The target is late blight resistance protein homolog R1A-3 from Nicotiana.

Target sequence: MGLGKNENGFPVLDSLHRLETLKVHFFNSPKIGPSRLNFPLNLKKLTLCKFYLPPAEISIIAKLVKLEILKLQQVVFEREEWEVADEEFPKLKLLKLENLKLSQWRASDEAFQNLRRLVVTRCLKLEAIPLCFADLCSLERIEVKSCNQSVADSAMDIRNTQGEVYGIDYTKVSIEL

Starting minibinder: MEEEEEEIVVLRSREGRVYIFRIPPSGETVEIEIPDGNNVTLSLSRSGVSAEELLEELLEIFLDQLGIVEEERRRRRR

A model of the two together, with the target as the first chain:
């Protein structure tokens, strides 16, 4: 493997093992998410703005085992789909989704096992939050702002499911449409 | 003394790409602007390491990896 070569003009950052916070903002909304950035494994907070994320790129982010905060802003998912597999995002506590080009979001009930807070804002094409979020024992809050009614309904379905299956509604849901 | 000086490091690669490093007044992060066709901004921090130490580490990485042929350090007032 030709290590250290970075002909696309971006450095390889994986040698920064002590880096904990990274925010990357593309101003020109590239159509193709670059595999140009190798994210350091000890990253605790990642913010991506105006990224194109094919499945391979999002899979790399999902394996950042120390990641506690993920914020995606104006991100484009390939085919507007995001499927989260078993054991992905194991330490993630806060997920913020803002103004995404995303229609279909699915997740394994083995994903997001430590998630405490979900914020979804201005995701106008998003159809629903995955119902399996009702199984997340750590989930304390879902906030839905400026989304379609179907997203708001799915958040309420999650809380209602918790009450029906577990006998207690432990997730607070805030909706501002 | 109300003047806050901002140290800026500008790198230029052989291909003409420009990388602008700065430490914002907060002193907590290193910001890197890459104003080429992608116009990318990176903001980086880590606990236990000053922004100045992180800046030097980042500069070494960029110099090692990106064919840098010019380095200019400036101070700018706010």
């Amino acid at each position: 493997m030709g290590l250290g070569k970075n002909e696309n003009g971006f450095p390889v950052l994986d040698s920064l093992h002590r880096l904990e916070t990274l925010k990357v903002h593309f101003f020109n909304s590239p159509k193709i998410g670059p595999s140009r950035l190798n994210f350091p494994l000890n990253l605790k907070k990642l913010t991506l703005c105006k990224f194109y994320l094919p499945p391979a790129e999002i899979s790399i982010i999902a394996k950042l085992v120390k990641l506690e905060i993920l914020k995606l802003q104006q991100v484009v998912f390939e085919r507007e789909e995001w499927e989260v597999a078993d054991e992905e995002f194991p330490k993630l506590k806060l997920l913020k989704l803002e103004n995404l080009k995303l229609s279909q979001w699915r997740a394994s009930d083995e994903a997001f096992q430590n998630l405490r807070r979900l914020v979804v804002t201005r995701c106008l094409k998003l159809e629903a939050i995955p119902l399996c979020f009702a199984d997340l024992c750590s989930l304390e809050r879902i906030e839905v702002k400026s989304c379609n009614q179907s997203v708001a309904d799915s958040a309420m379905d999650i809380r209602n499911t918790q009450g029906e299956v577990y006998g207690i509604d432990y997730t607070k849901v805030s909706i501002e449409l | 003394m109300e003047e806050e000086e901002e140290e800026i490091v500008v790198l230029r690669s052989r291909e003409g790409r420009v990388y602008i490093f700065r430490i914002p007044p907060s002193g907590e992060t290193v910001e890197i602007e890459i104003p080429d066709g992608n116009n990318v901004t990176l903001s980086l921090s880590r606990s236990g390491v000053s922004a100045e130490e992180l800046l030097e580490e980042l500069l070494e990485i960029f110099l090692d990896q990106l064919g840098i042929v010019e380095e200019e350090r400036r101070r700018r007032r706010r």

All structures and outcomes described here are computed rather than measured, and real binding may differ.

## Variant 1: L44T

L44, in the binder's fourth strand, rests against target L19 and L22. Judged against the starting design, the first incumbent, L44T confers essentially no change in predicted binding and is set aside. The smaller threonine finds no lasting partner, and the strand pairing slips: binder N39 moves from target F27 to H25, and binder T41 from target H25 to K23. Binder L42 now reaches target L19, perhaps compensating.

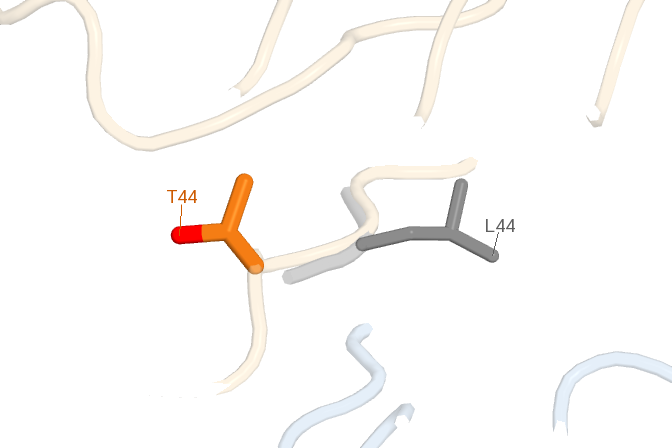
L44T, with the old binder laid onto the new pose, the old side chain gray and the new orange; target residues, otherwise blue, are too distant to draw. Throughout, dashed lines are the polar contacts of just the one model drawn; some don't hold up in repeat predictions, and the text doesn't count them.

## Variant 2: Q65W

Q65, in the binder's helix, touches target P11 and V12 and hydrogen-bonds to the V12 backbone. Once Q65W is introduced, the design becomes a weaker predicted binder. It cannot be placed reliably on the target, possibly because a bulky indole cannot reproduce the amide's fit.

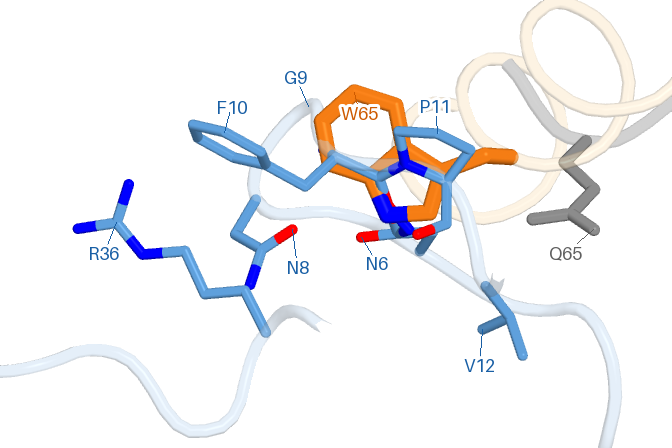
Q65W laid onto the earlier pose, near target F10, P11 and V12.

## Variant 3: Y19Q

Y19, in the binder's second strand, hydrogen-bonds to the backbone of target G9. Predicted affinity after Y19Q is greatly reduced, and no dependable binding arrangement emerges. Glutamine can also donate a hydrogen bond, but probably lacks the reach and rigidity of tyrosine.

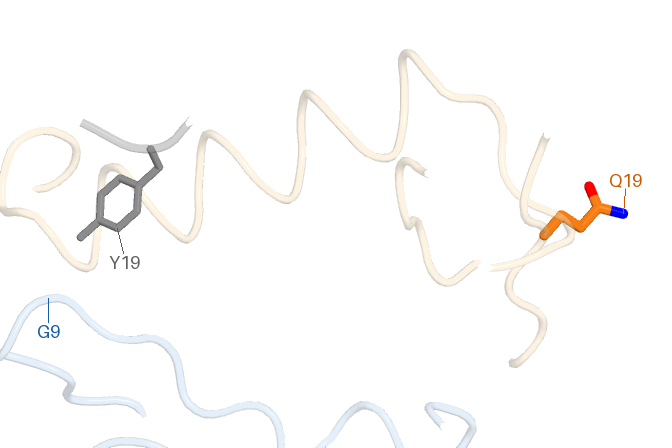
Y19Q laid onto the earlier pose, near target G9.

## Variant 4: N39Y

Binder loop residue N39 pairs its backbone with that of target F27 and also lies against that residue. The binder carrying N39Y is predicted to outperform the incumbent, and takes its place. Tyrosine keeps both interactions, while binder N38 loses touch with target F26. An aromatic ring may suit the phenylalanine better than a small amide does, though the contacts alone do not explain the gain.

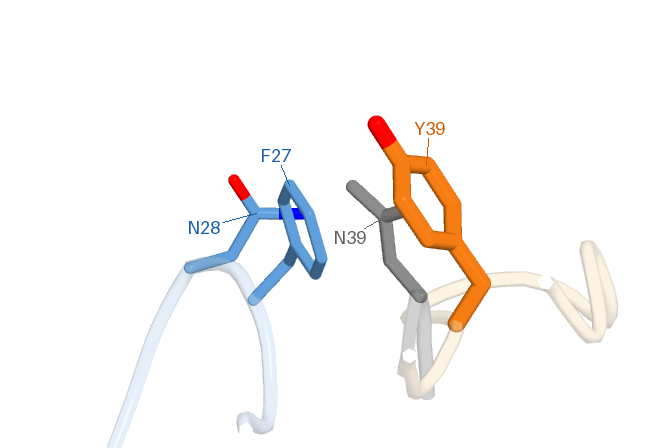
N39Y beside target F27 and N28.

## Variant 5: N38Y and R46K

Binder loop residue N38 only grazes target F27 and N28. R46, in the binder's fourth strand, lies against target R18 and L19, bringing two positive charges together. For N38Y with R46K, binding is expected to fall. Y38 gains a backbone hydrogen bond with target N28 and contact with P30, while K46 keeps both neighbours and the positive charge. These contacts do not account for the decline, and neither replacement can be blamed alone.

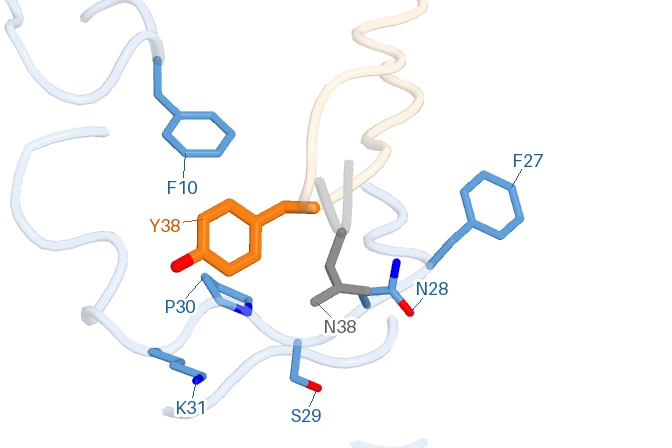
N38Y among target F27, N28, P30 and K31.

## Variant 6: Q65M

Q65M replaces the binder glutamine that touches target P11 and bonds to the V12 backbone. This variant is predicted to bind far more loosely than the incumbent, and its position on the target is uncertain. Methionine is close to glutamine in size, so its shared decline with tryptophan points to the missing amide more than to bulk.

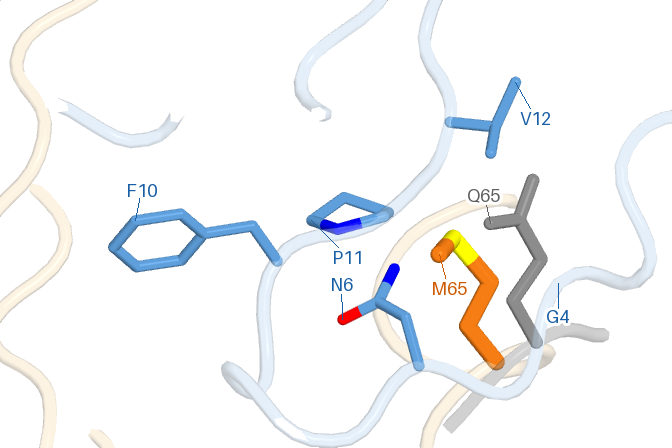
Q65M laid onto the earlier pose, near target N6, P11 and V12.

## Variant 7: L42E and L58I

L42, in the binder's fourth strand, lightly brushes target L13, K23 and V24; L58, in its helix, just reaches target L16. Judged against the incumbent, L42E with L58I confers greatly diminished predicted binding. No well-defined complex results. Placing a carboxylate in largely nonpolar surroundings is a plausible cause, although the β-branched isoleucine could also disturb the helix.

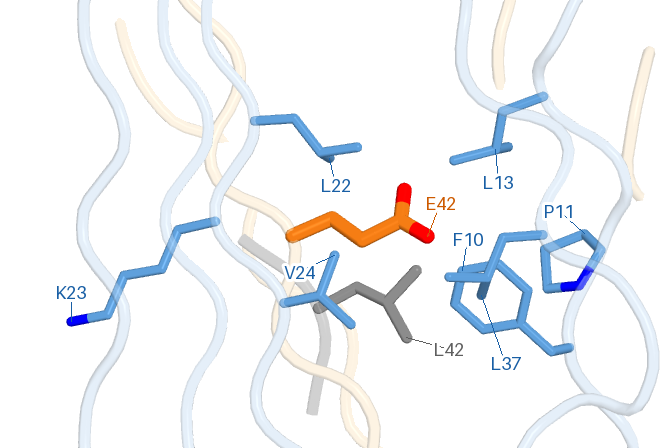
L42E near target F10, L13, L22 and V24.

## Variant 8: R46Q

Binder R46 still sits against target L19 and the like-charged R18. Once R46Q is introduced, the design becomes a much tighter predicted binder and the new incumbent, retaining N39Y. Glutamine preserves both contacts. Binder S47 and V49 now settle against target E20 and R18, respectively, and binder N38 gains a backbone hydrogen bond with target N28. Relief of charge repulsion probably lets this end of the strand close in, a relief the earlier lysine could not offer.

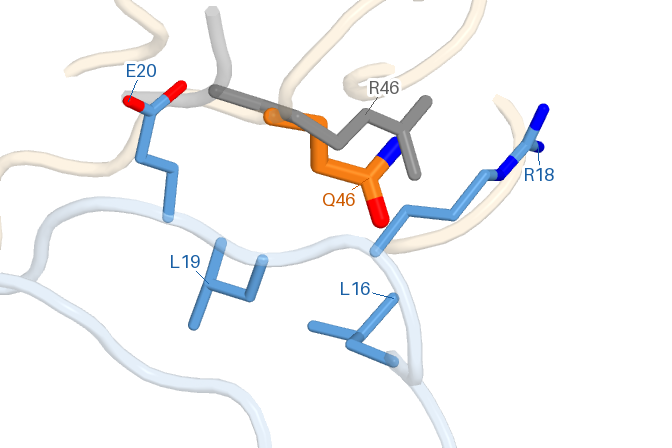
R46Q beside target L16, R18, L19 and E20.

## Variant 9: T41S

T41, in the binder's fourth strand, pairs with the backbone of target H25 and leans on F27. Predicted affinity after T41S is reduced. Serine retains both interactions, and binder N38 gains contact with target P30, so the contacts offer no clear cause. Threonine's branching may help hold the strand extended.

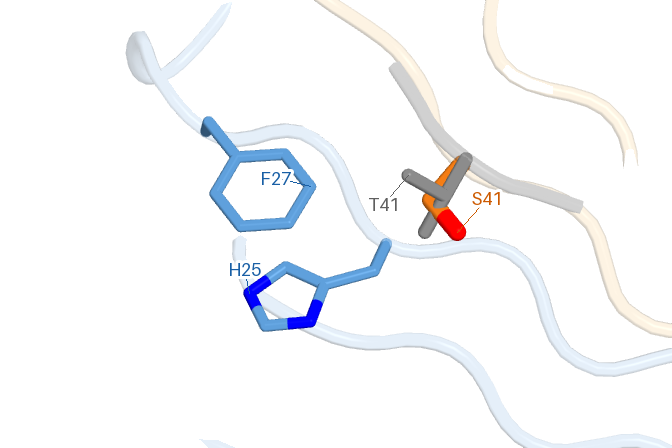
T41S beside target H25 and F27.

## Variant 10: L42Q and Q65M

Binder L42 now contacts target V24, while binder Q65 engages target P11 and V12. The binder carrying L42Q and Q65M is predicted to underperform the incumbent by a wide margin, with no trustworthy placement. Q65M alone is already strongly unfavorable in an earlier background, so any added cost of a polar side chain at position 42 remains unresolved.

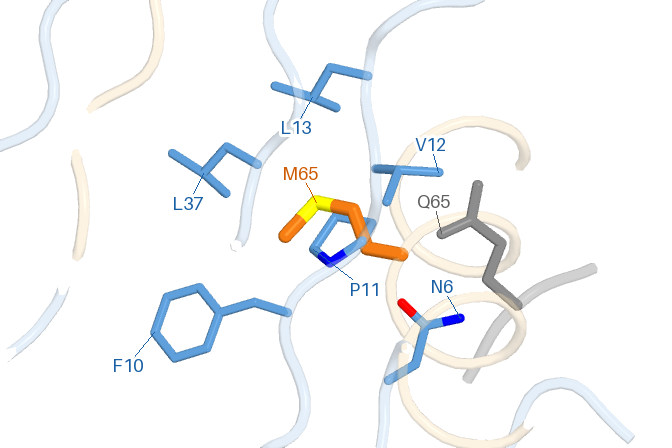
Q65M laid onto the earlier pose, near target F10, P11, V12 and L13.

## Variant 11: E33L

E33, in the binder's third strand, has no persistent contact with the target. For E33L, binding is expected to fall. Leucine finds no partner either, leaving the result unexplained by the interface. The cause could lie in the binder's overall charge or its own fold.

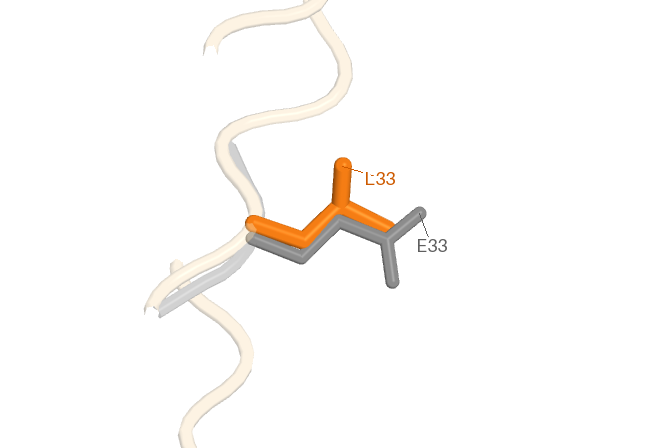
E33L, with no target residue near enough to draw.

## Variant 12: V40A and S45K

Both positions lie in the binder's fourth strand. V40 touches target F10 and F26; S45 pairs with the backbone of target E20 and T21 and makes further hydrogen bonds to T21. The variant with V40A and S45K is predicted to bind more tightly than the incumbent, and both replacements are carried forward.

Alanine keeps only the F26 contact, and lysine only the backbone pairing. Binder N38 loses its backbone bond to target N28, and binder Q65 its contact with target P11. These losses do not explain the improvement. Lysine might benefit from the nearby negative charge of target E20, but no salt bridge appears, and neither replacement is tested alone.

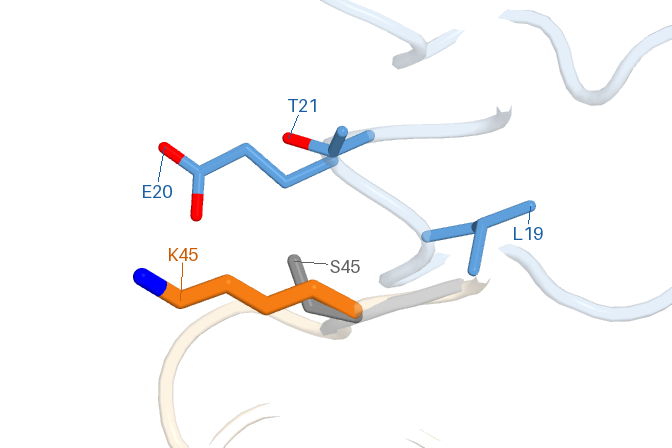
S45K beside target L19, E20 and T21.

## Variant 13: L66Y

L66, in the loop after the binder's helix, nestles among target N6, G9, F10 and P11. Judged against the incumbent, L66Y confers sharply diminished predicted binding. Tyrosine hydrogen-bonds to the backbone of target N6 and G9 and touches N6, E7 and P11. However, binder R17 and Y19 lose their hold on target G9, and binder I34 separates from target F10. The larger side chain seems to win its bonds by displacing this target loop from its other partners.

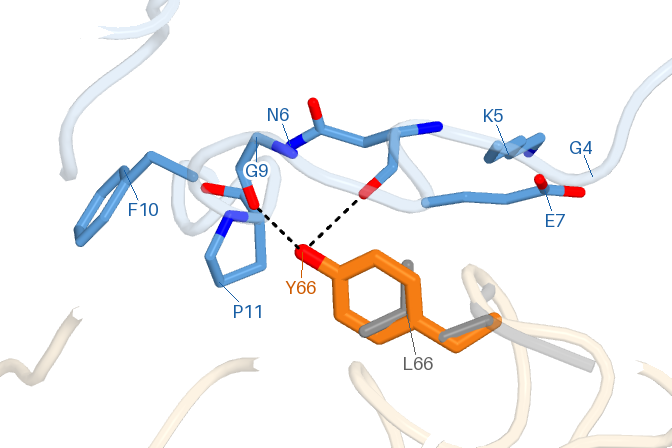
L66Y among target N6, E7, G9, F10 and P11.

## Variant 14: S43T and L66Y

S43, in the binder's fourth strand, pairs with the backbone of target K23, while binder L66 sits against the target loop spanning N6 to P11. Once S43T and L66Y are introduced, the design becomes a much weaker predicted binder. Threonine maintains the pairing, and tyrosine now bonds to the backbone of target G9 and F10. Binder R17, Y19 and I34 lose the same contacts as with L66Y alone, making tyrosine the likely cause.

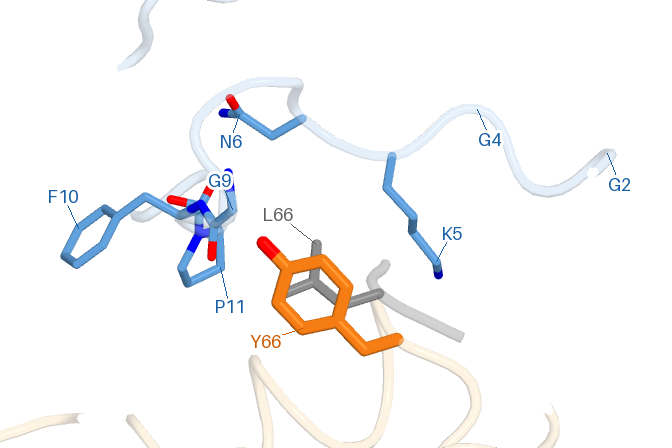
L66Y near target N6, G9, F10 and P11.

## Variant 15: D64N

D64, in the binder's helix, makes no sustained target contact. Predicted affinity after D64N is greatly reduced. Asparagine makes none either, yet the binder shifts: its Y39 pairs with target H25 instead of F27, its G37 loses a bond to target N28, and its A40 leaves target F26. The negative charge may matter at longer range, but local contacts do not explain the shift.

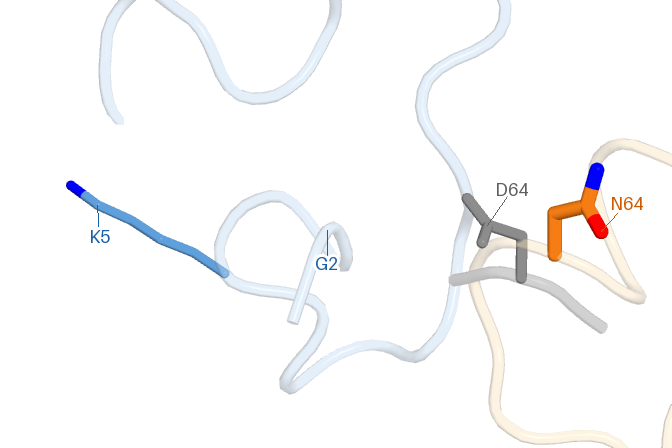
D64N with target G2 and K5.

## Variant 16: T41I

Binder T41 still pairs with target H25 and rests on F27. The binder carrying T41I roughly matches the incumbent in predicted binding and is not retained. Isoleucine preserves both interactions, while binder N38 and A40 reach target F10 and binder Q65 bonds to target N6. Taken with the decline for serine, this suggests that β-branching matters more here than a hydroxyl.

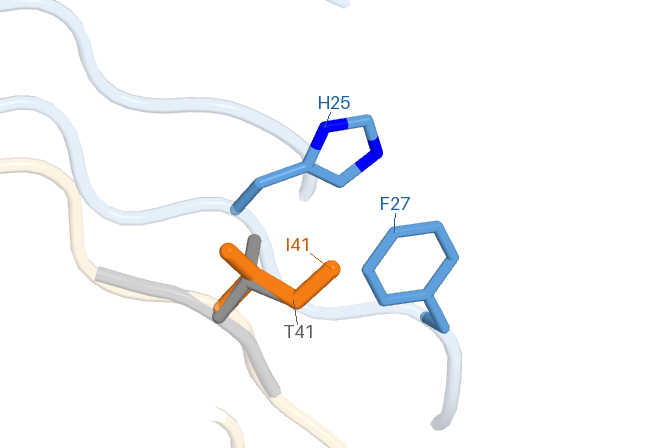
T41I beside target H25 and F27.

## The resulting design

The best design combines N39Y, V40A, S45K and R46Q. It is predicted to bind far better than the starting minibinder, through a confidently modelled interface.

Final sequence: MEEEEEEIVVLRSREGRVYIFRIPPSGETVEIEIPDGNYATLSLKQSGVSAEELLEELLEIFLDQLGIVEEERRRRRR

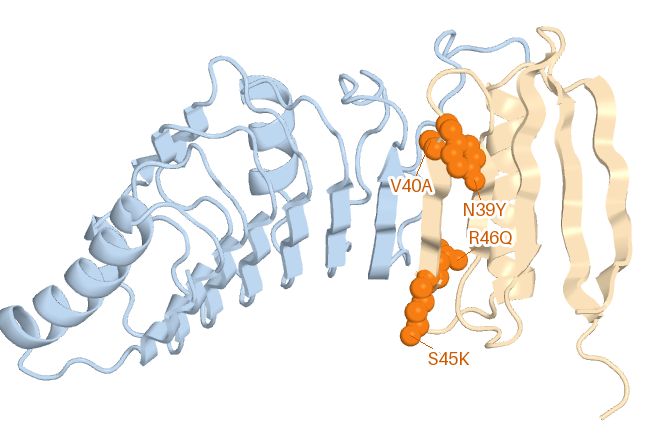
The final complex, with the target pale blue, the binder pale orange and the side chains that differ from the start as orange spheres.

## What the predictions favor

The predictions favor a binder whose residues 39 to 45 pair, backbone to backbone, with target E20 to F27. Along this edge, the binder does best with tyrosine at 39, a β-branched residue at 41 and neutral glutamine at 46, facing target R18. Alanine at 40 and lysine at 45 are supported only as a pair. Binder position 42 probably needs to stay nonpolar, although it is never changed alone, whereas 44 tolerates threonine with a shift in pairing.

A second patch holds the target loop from N6 to V12. Here the predictions favor binder Y19 and Q65, whose side chains hydrogen-bond to the target backbone, and leucine at 66, which leaves the neighbouring contacts intact. They disfavor removing those hydrogen bonds, crowding the loop with tyrosine at 66, or setting an arginine against target R18. They also favor keeping the binder's acidic E33 and D64, even though neither steadily touches the target.